Engineer: The target is a VRR-NUC domain-containing protein from Alphaproteobacteria: MSGRKSRDKGNRAERAIVRFLQDRGFAAERVPLSGAAGGSYLGDVTVPVLGIDRVAEVKCRADGFRELYKWLEARDLLIVRADRKEPLVVIPLKLAADIAAKAEGAR

The starting antibody Fv, with VH and VL each numbered sequentially, is: VH: QVQLVQSGAEVKKPGASVKVSCKAFGYSSNDAAMHWVRQAPGQGLEWVGWISFDLPRVNYAQKFQGRVTMTRDTSISTAYMELSRLRSDDTAVYYCARPTDYPPGLAIWGQGTMVTVSS VL: DIQMTQSPSSVSASVGDRVTIACRASESIDDEVNWYQQRPGKAPQLLIYAADELHSGVPSRFSGSGSGTDFTLTINSLQPEDFATYYCQQDSFKGSTFGGGTKLEIK

Computed backbone of the complex, before any changes:
């Protein structure tokens, strides 16, 4: 698969994520030329939540992440922890947006 | 699975205001933006604006700035579009429409509300 | 607001023909174009999103292409049910604009 088609798929995924958040009233943006500007432009997407610009990385693979989706099947969220590391949570983006919106309303 | 049901037809005189409602039924009715699109008889589609339910933001087409107000009542899953200082050329079918969660594009449309403005 | 110039305004064609409809944006909008079909007396129906992605349930004879400022909708092997009016839509975080429409009539 050519690098151009793979890059176009990733760019499309980023735009879809940004649009999903914008449809819910978040001021989400794509980071311009992700990584190319250096320094203060980390990640693929920014979204202000609770007074801070949150930075997100977007990974898109055609057949990737099967175990994550399998572990989430019939569950609301997934908690993962490597030994001696802080636990991380994996949740559907819709649920994360719902929680973030309610937290903004409570401010 | 989401269905949009709009309020009934309205007849108004020039200078009046009209408020059209759009009630959402089904899953995730309070989550996404609601768009308003109008169509004058025999004419094309014209985007009026959108309102988000979760974080209440609005975005209006420049043509309608100052005359349109979009609001929502999340407790009854209902969006409203109010257009003031009506003119005869505001006569149109007014649609509410929304995207699904991930793919963009207005996949879900209300049945339309005919607003007639005449003397 | 971005302008969308749609052409032609009408086209007369026969069943089995290939029809191409064009839209041009007044400035670059990446792939943020949707296409709709509207039959008389009905609400519009989404056909294509993100310039070239087919909406669920839409027949494969419909296709979209383009990026930047120039976009096309193509209908291969026109069917009787395809006689309708077609609209492009620029759809971005800053707002939205529909093209003027293309009425597709049976010859």
């Amino acid at each position: 698969m050519s690098g151009r088609k793979s890059r176009d798929k990733g760019n499309r995924a980023e735009r879809a994520i940004v649009r999903f958040l914008q449809d819910r009233g978040f001021a989400a943006e794509r980071v311009p030329l992700s990584g190319a500007a250096g320094g203060s432009y980390l990640g693929d997407v920014t979204v202000p939540v609770l007074g801070i610009d949150r930075v997100a990385e977007v990974k898109c693979r055609a057949d990737g992440f099967r175990e994550l989706y399998k572990w989430l099947e019939a569950r609301d969220l997934l908690i993962v922890r490597a030994d001696r590391k802080e636990p991380l949570v994996v949740i559907p983006l819709k649920l994360a947006a719902d929680i973030a919106a309610k937290a903004e309303g409570a401010r | 699975q989401v269905q949009l049901v709009q309020s009934g037809a309205e007849v108004k005189k020039p200078g009046a205001s009209v408020k059209v409602s759009c009630k959402a039924f089904g899953y995730s009715s309070n989550d996404a933006a609601m768009h308003w699109v109008r169509q004058a008889p025999g004419q094309g589609l014209e985007w009026v604006g959108w309102i988000s339910f979760d974080l209440p933001r609005v975005n209006y087409a420049q043509k309608f700035q100052g005359r349109v107000t979009m609001t929502r009542d999340t407790s009854i899953s209902t969006a409203y579009m109010e257009l003031s200082r009506l003119r005869s050329d505001d006569t149109a079918v007014y649609y509410c429409a929304r995207p699904t969660d991930y793919p963009p594009g207005l996949a879900i449309w209300g049945q339309g509300t005919m607003v007639t403005v005449s003397s | 607001d971005i302008q969308m110039t749609q052409s032609p305004s009408s086209v007369s064609a026969s069943v089995g023909d290939r029809v191409t409809i064009a839209c041009r944006a007044s400035e670059s909008i990446d792939d943020e174009v949707n296409w709709y079909q509207q039959r008389p007396g009905k609400a519009p129906q989404l056909l294509i999103y993100a310039a070239d992605e087919l909406h669920s349930g839409v027949p494969s004879r419909f296709s979209g292409s383009g990026s930047g400022t120039d976009f096309t909708l193509t209908i291969n092997s026109l069917q009787p049910e395809d006689f309708a009016t077609y609209y492009c839509q620029q759809d971005s975080f800053k707002g939205s604009t529909f093209g003027g429409g293309t009425k597709l009539e049976i010859k």

Analyst: Every structure and effect on binding here comes from a model's assessment of a predicted interface, not from measurement.

Engineer: What does VH P104->Y do? This CDR-H3 proline has no consistent contact with the target.

Analyst: The change is predicted to be tolerated, with no real gain, so the start remains the working design. The tyrosine lies against target A16 and R19, while VH Y102 loses touch with target L93. Those effects may cancel.

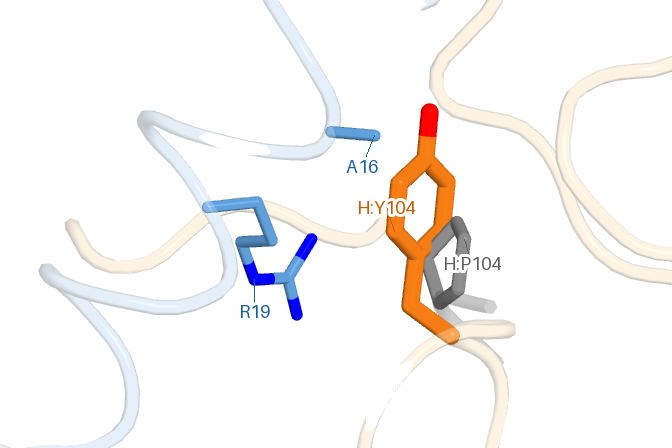
VH P104->Y, with the old side chain in gray, the new one in orange, and target A16 and R19 in blue. In every panel, a dashed line is a polar contact in that particular model; the description keeps to bonds found in a majority of the models.

Engineer: How about VH R57->F with VH P99->L? R57, in CDR-H2, rests on target G25 and hydrogen-bonds to its backbone, while P99, in CDR-H3, grazes target D23.

Analyst: This candidate is predicted to bind more weakly and is dropped. The model cannot place it reliably. Phenylalanine's side chain cannot make that hydrogen bond, and losing proline may loosen the loop, but either change could be responsible.

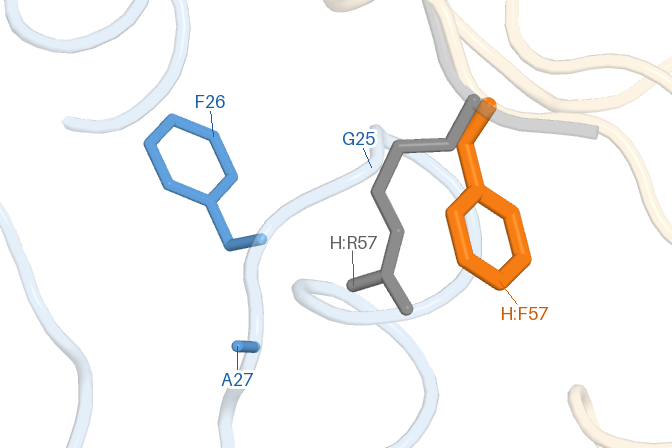
VH R57->F, shown with target G25, F26 and A27.

Engineer: And VH A32->H, in CDR-H1? The alanine only brushes target D23.

Analyst: It comes out behind in the prediction, so alanine stays. No trustworthy structure emerges, and so light an original contact leaves the setback unexplained.

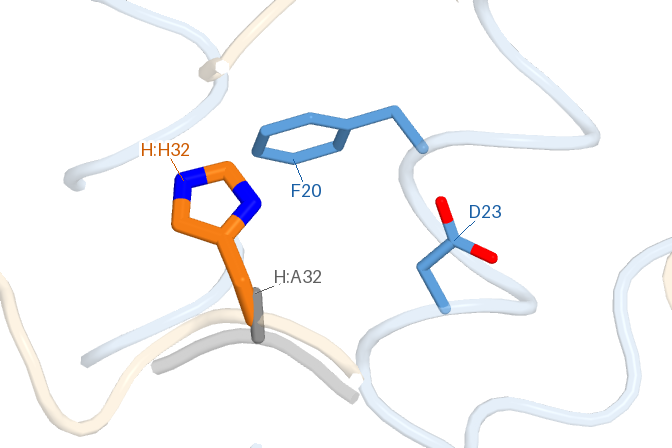
VH A32->H, shown with target F20 and D23.

Engineer: What about VL D91->T? This CDR-L3 aspartate holds target R19 through a salt bridge and a backbone hydrogen bond.

Analyst: That is computed to be unfavorable and is not kept. The binding geometry is uncertain, but neutral threonine cannot replace the charge pairing with R19, which is the likely cost.

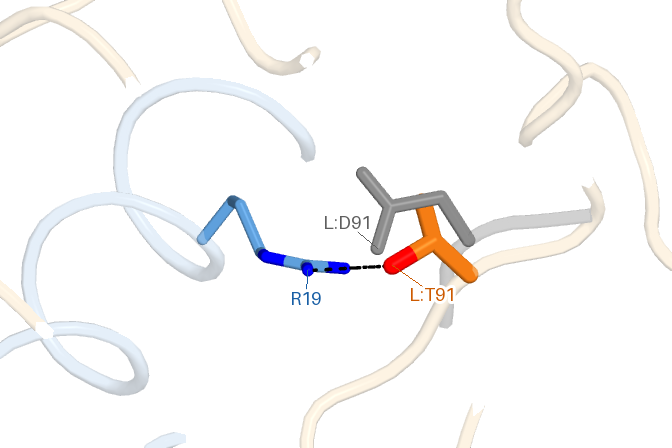
VL D91->T, shown with target R19.

Engineer: VH D54, in CDR-H2, touches target A101 and sits near target D98. What happens with D54->L?

Analyst: The candidate is predicted to bind more tightly and becomes the working design. Leucine nestles against target R24, A97 and A101, although VH Y102 loses its contact with target L93. Removing a negative charge near D98 probably relieves repulsion, and a nonpolar side chain should suit the alanines on that helix.

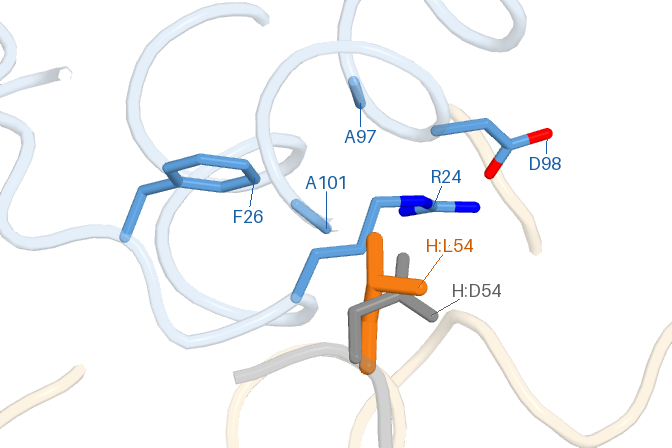
VH D54->L, shown with target R24, A97, D98 and A101.

Engineer: With that leucine in place, VH A32 lightly touches target D23 and R24. How does A32->L fare?

Analyst: It is much less likely to bind, by the model, and is discarded. There is no dependable arrangement to inspect. Leucine's branched shape may fit this spot poorly, but that is conjecture.

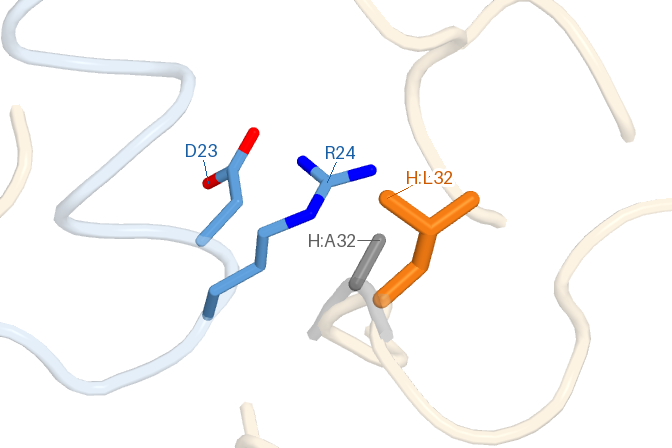
VH A32->L, shown with target D23 and R24.

Engineer: Take VH S28->R together with VH H35->Y, both in CDR-H1. S28 just reaches target K94, and H35 skims target R19.

Analyst: The pair is predicted to be damaging, so neither carries forward. The complex is too uncertain to show why. Arginine could repel K94, or tyrosine could crowd the area around R19, and the two effects cannot be separated.

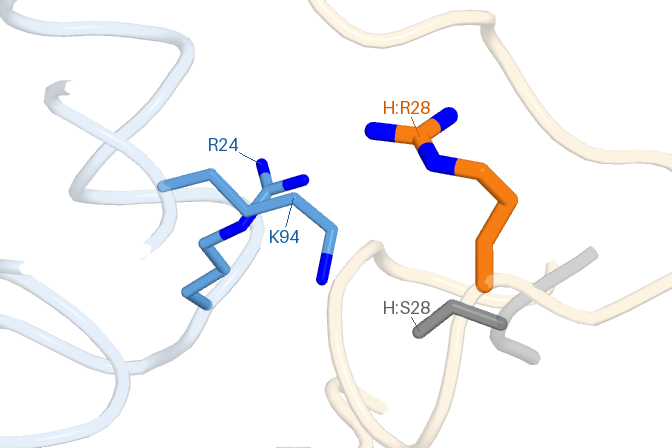
VH S28->R, shown with target R24 and K94.

Engineer: What does VH P104->Y do in the current working design, where the proline grazes target R19?

Analyst: It comes out about level in the prediction, and proline stays. Tyrosine again meets target A16 and R19, this time with nothing lost elsewhere. Covering that extra surface apparently adds little by itself.

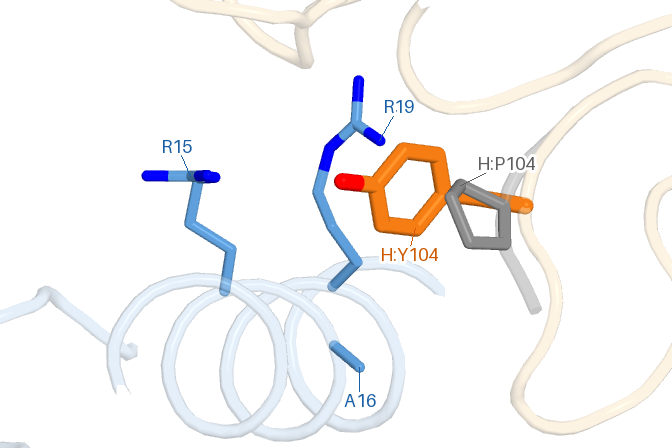
VH P104->Y, shown with target R15, A16 and R19.

Engineer: And VH R57->K? The arginine currently leans on target G25.

Analyst: Predicted binding is essentially unchanged, so the working design keeps arginine. Lysine touches G25 too, suggesting that either long, positively charged side chain can serve beside this target loop.

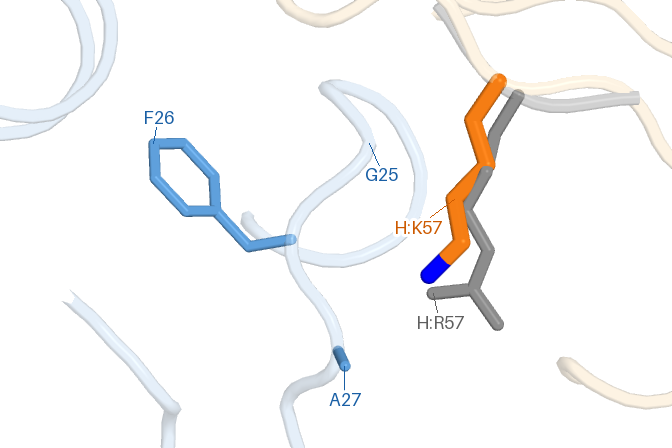
VH R57->K, shown with target G25, F26 and A27.

Engineer: What about VH A32->V, replacing the alanine that brushes target D23 and R24?

Analyst: This candidate is predicted to bind more weakly and is set aside. Valine makes the same faint contacts, while VH S52 no longer rests against target R24. Its branching may disturb the neighboring loops without offering anything in return.

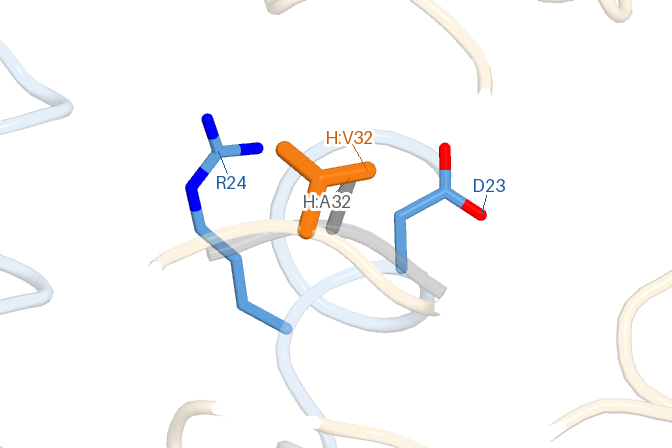
VH A32->V, shown with target D23 and R24.

Engineer: Consider VH L54->F with VL D52->L. VH L54 sits against target R24, A97 and A101, and VL D52, in CDR-L2, forms salt bridges with target R4 and R12.

Analyst: Together they are computed to be strongly unfavorable, and both are dropped. The model finds no convincing placement. Leucine forfeits the charge pairing and phenylalanine may be too bulky beside the helix, though neither is assessed alone.

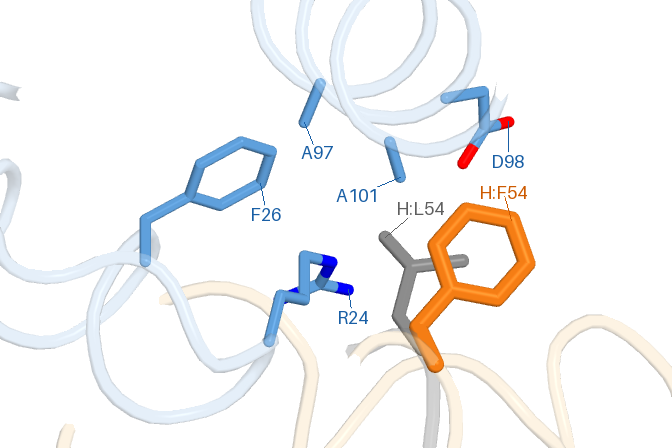
VH L54->F, shown with target R24, F26, A97 and A101.

Engineer: How does VH A32->Y compare? The alanine still has only glancing contact with target D23 and R24.

Analyst: It comes out ahead in the prediction and joins the working design. Tyrosine itself hardly touches D23, but its surroundings shift. VH D31 gains a backbone hydrogen bond to target R24 and contact with target K94, and VH P104 settles against target R19. Meanwhile, VH L54 loses touch with target A97, and VH D101 loses salt bridges to R24 and K94. The benefit may be indirect, through repositioned loops. Size alone evidently does not explain the earlier results at this position.

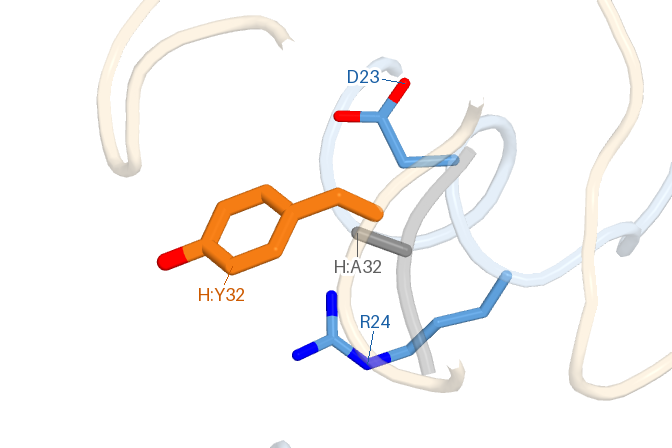
VH A32->Y, shown with target D23 and R24.

Engineer: Then what of VH Y32->H combined with VH P104->Y? Y32 skims target D23, and P104 rests on target R19.

Analyst: The combination is predicted to be advantageous, and both changes enter the working design. Histidine contacts and hydrogen-bonds to D23, while the new tyrosine covers target A16 and R19. The backbone of VH A33 gains a hydrogen bond to D23, and VH P103 now presses against R19 and bonds to it through its backbone. VH Y102 loses contact with target F20.

In earlier backgrounds, this histidine alone is computed to be unfavorable and this tyrosine alone neutral. They may cooperate, or histidine may depend on VH L54, so neither change earns the credit individually.

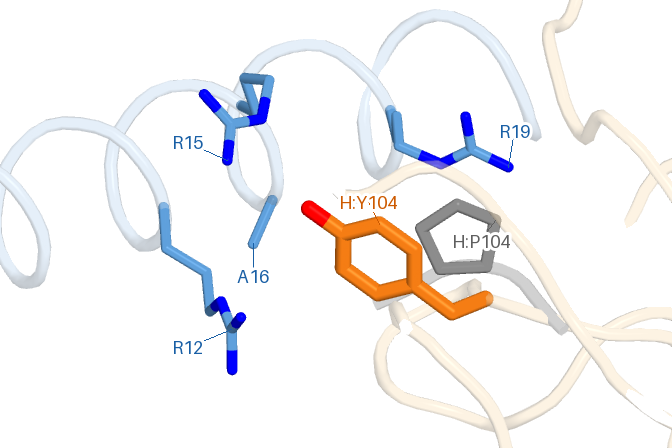
VH P104->Y, shown with target R12, R15, A16 and R19.

Engineer: What about VH S52->Y with VH Y102->F? S52, in CDR-H2, lies against target R24, and Y102, in CDR-H3, just reaches target A16.

Analyst: That candidate falls far behind in the prediction and is not kept. Its contacts cannot be read with confidence. A large ring replacing serine could crowd R24, although losing the hydroxyl of Y102 might also matter.

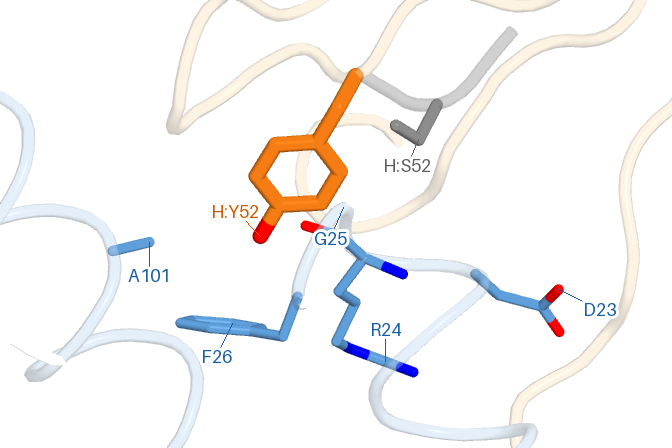
VH S52->Y, shown with target D23, R24, G25 and F26.

Engineer: And VH P103->E? This CDR-H3 proline touches target R19, F20 and D23, and its backbone hydrogen-bonds to R19.

Analyst: It is predicted to bind far more weakly, so proline stays. Glutamate makes no lasting contact with the target, and VL F93 loses touch with target R19 and D23, though VH D101 regains a salt bridge to target R24. Proline's compact, rigid ring probably both fits the helix surface and holds the loop in shape, which a flexible acid would not.

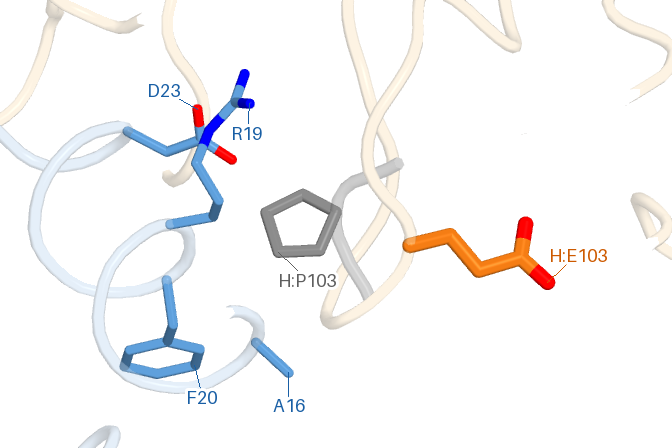
VH P103->E, shown with target A16, R19, F20 and D23.

Engineer: Which design is best overall?

Analyst: The one carrying VH A32->H, D54->L and P104->Y. It comes out far ahead of the start in the prediction, with a confidently modelled interface. Its sequence is: VH: QVQLVQSGAEVKKPGASVKVSCKAFGYSSNDHAMHWVRQAPGQGLEWVGWISFLLPRVNYAQKFQGRVTMTRDTSISTAYMELSRLRSDDTAVYYCARPTDYPYGLAIWGQGTMVTVSS VL: DIQMTQSPSSVSASVGDRVTIACRASESIDDEVNWYQQRPGKAPQLLIYAADELHSGVPSRFSGSGSGTDFTLTINSLQPEDFATYYCQQDSFKGSTFGGGTKLEIK

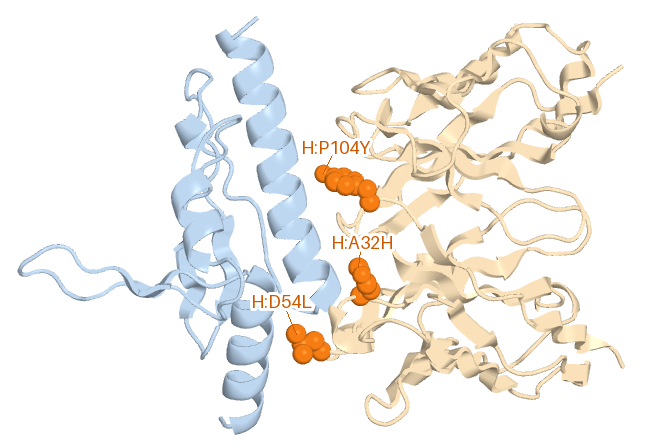
The final complex, with the target in pale blue, the binder in pale orange, and side chains that differ from the start as orange spheres.

Engineer: So what does this target want from a binder?

Analyst: The predictions favor acidic VL side chains facing the target's helical arginines: D30, D31, D52 and E53 around target R12 and R15, and E32 and D91 at target R19. Along that helix, they favor the rings of VH P103, VH Y104 and VL F93. VH H32, in the company of Y104, hydrogen-bonds to target D23, as does the backbone of VH A33.

Nearby, VH D31 pairs with target R24 and K94. The nonpolar VH L54 and L55 cover the patch around target F26, A97 and A101, and either arginine or lysine suits VH position 57.

The predictions argue against an acid at VH 54 or 103, leucine or valine at VH 32, and giving up the charge of VL D91. Large rings at VH 52 or 54 and the loss of VL D52 are also suspect, but only on the evidence of paired changes.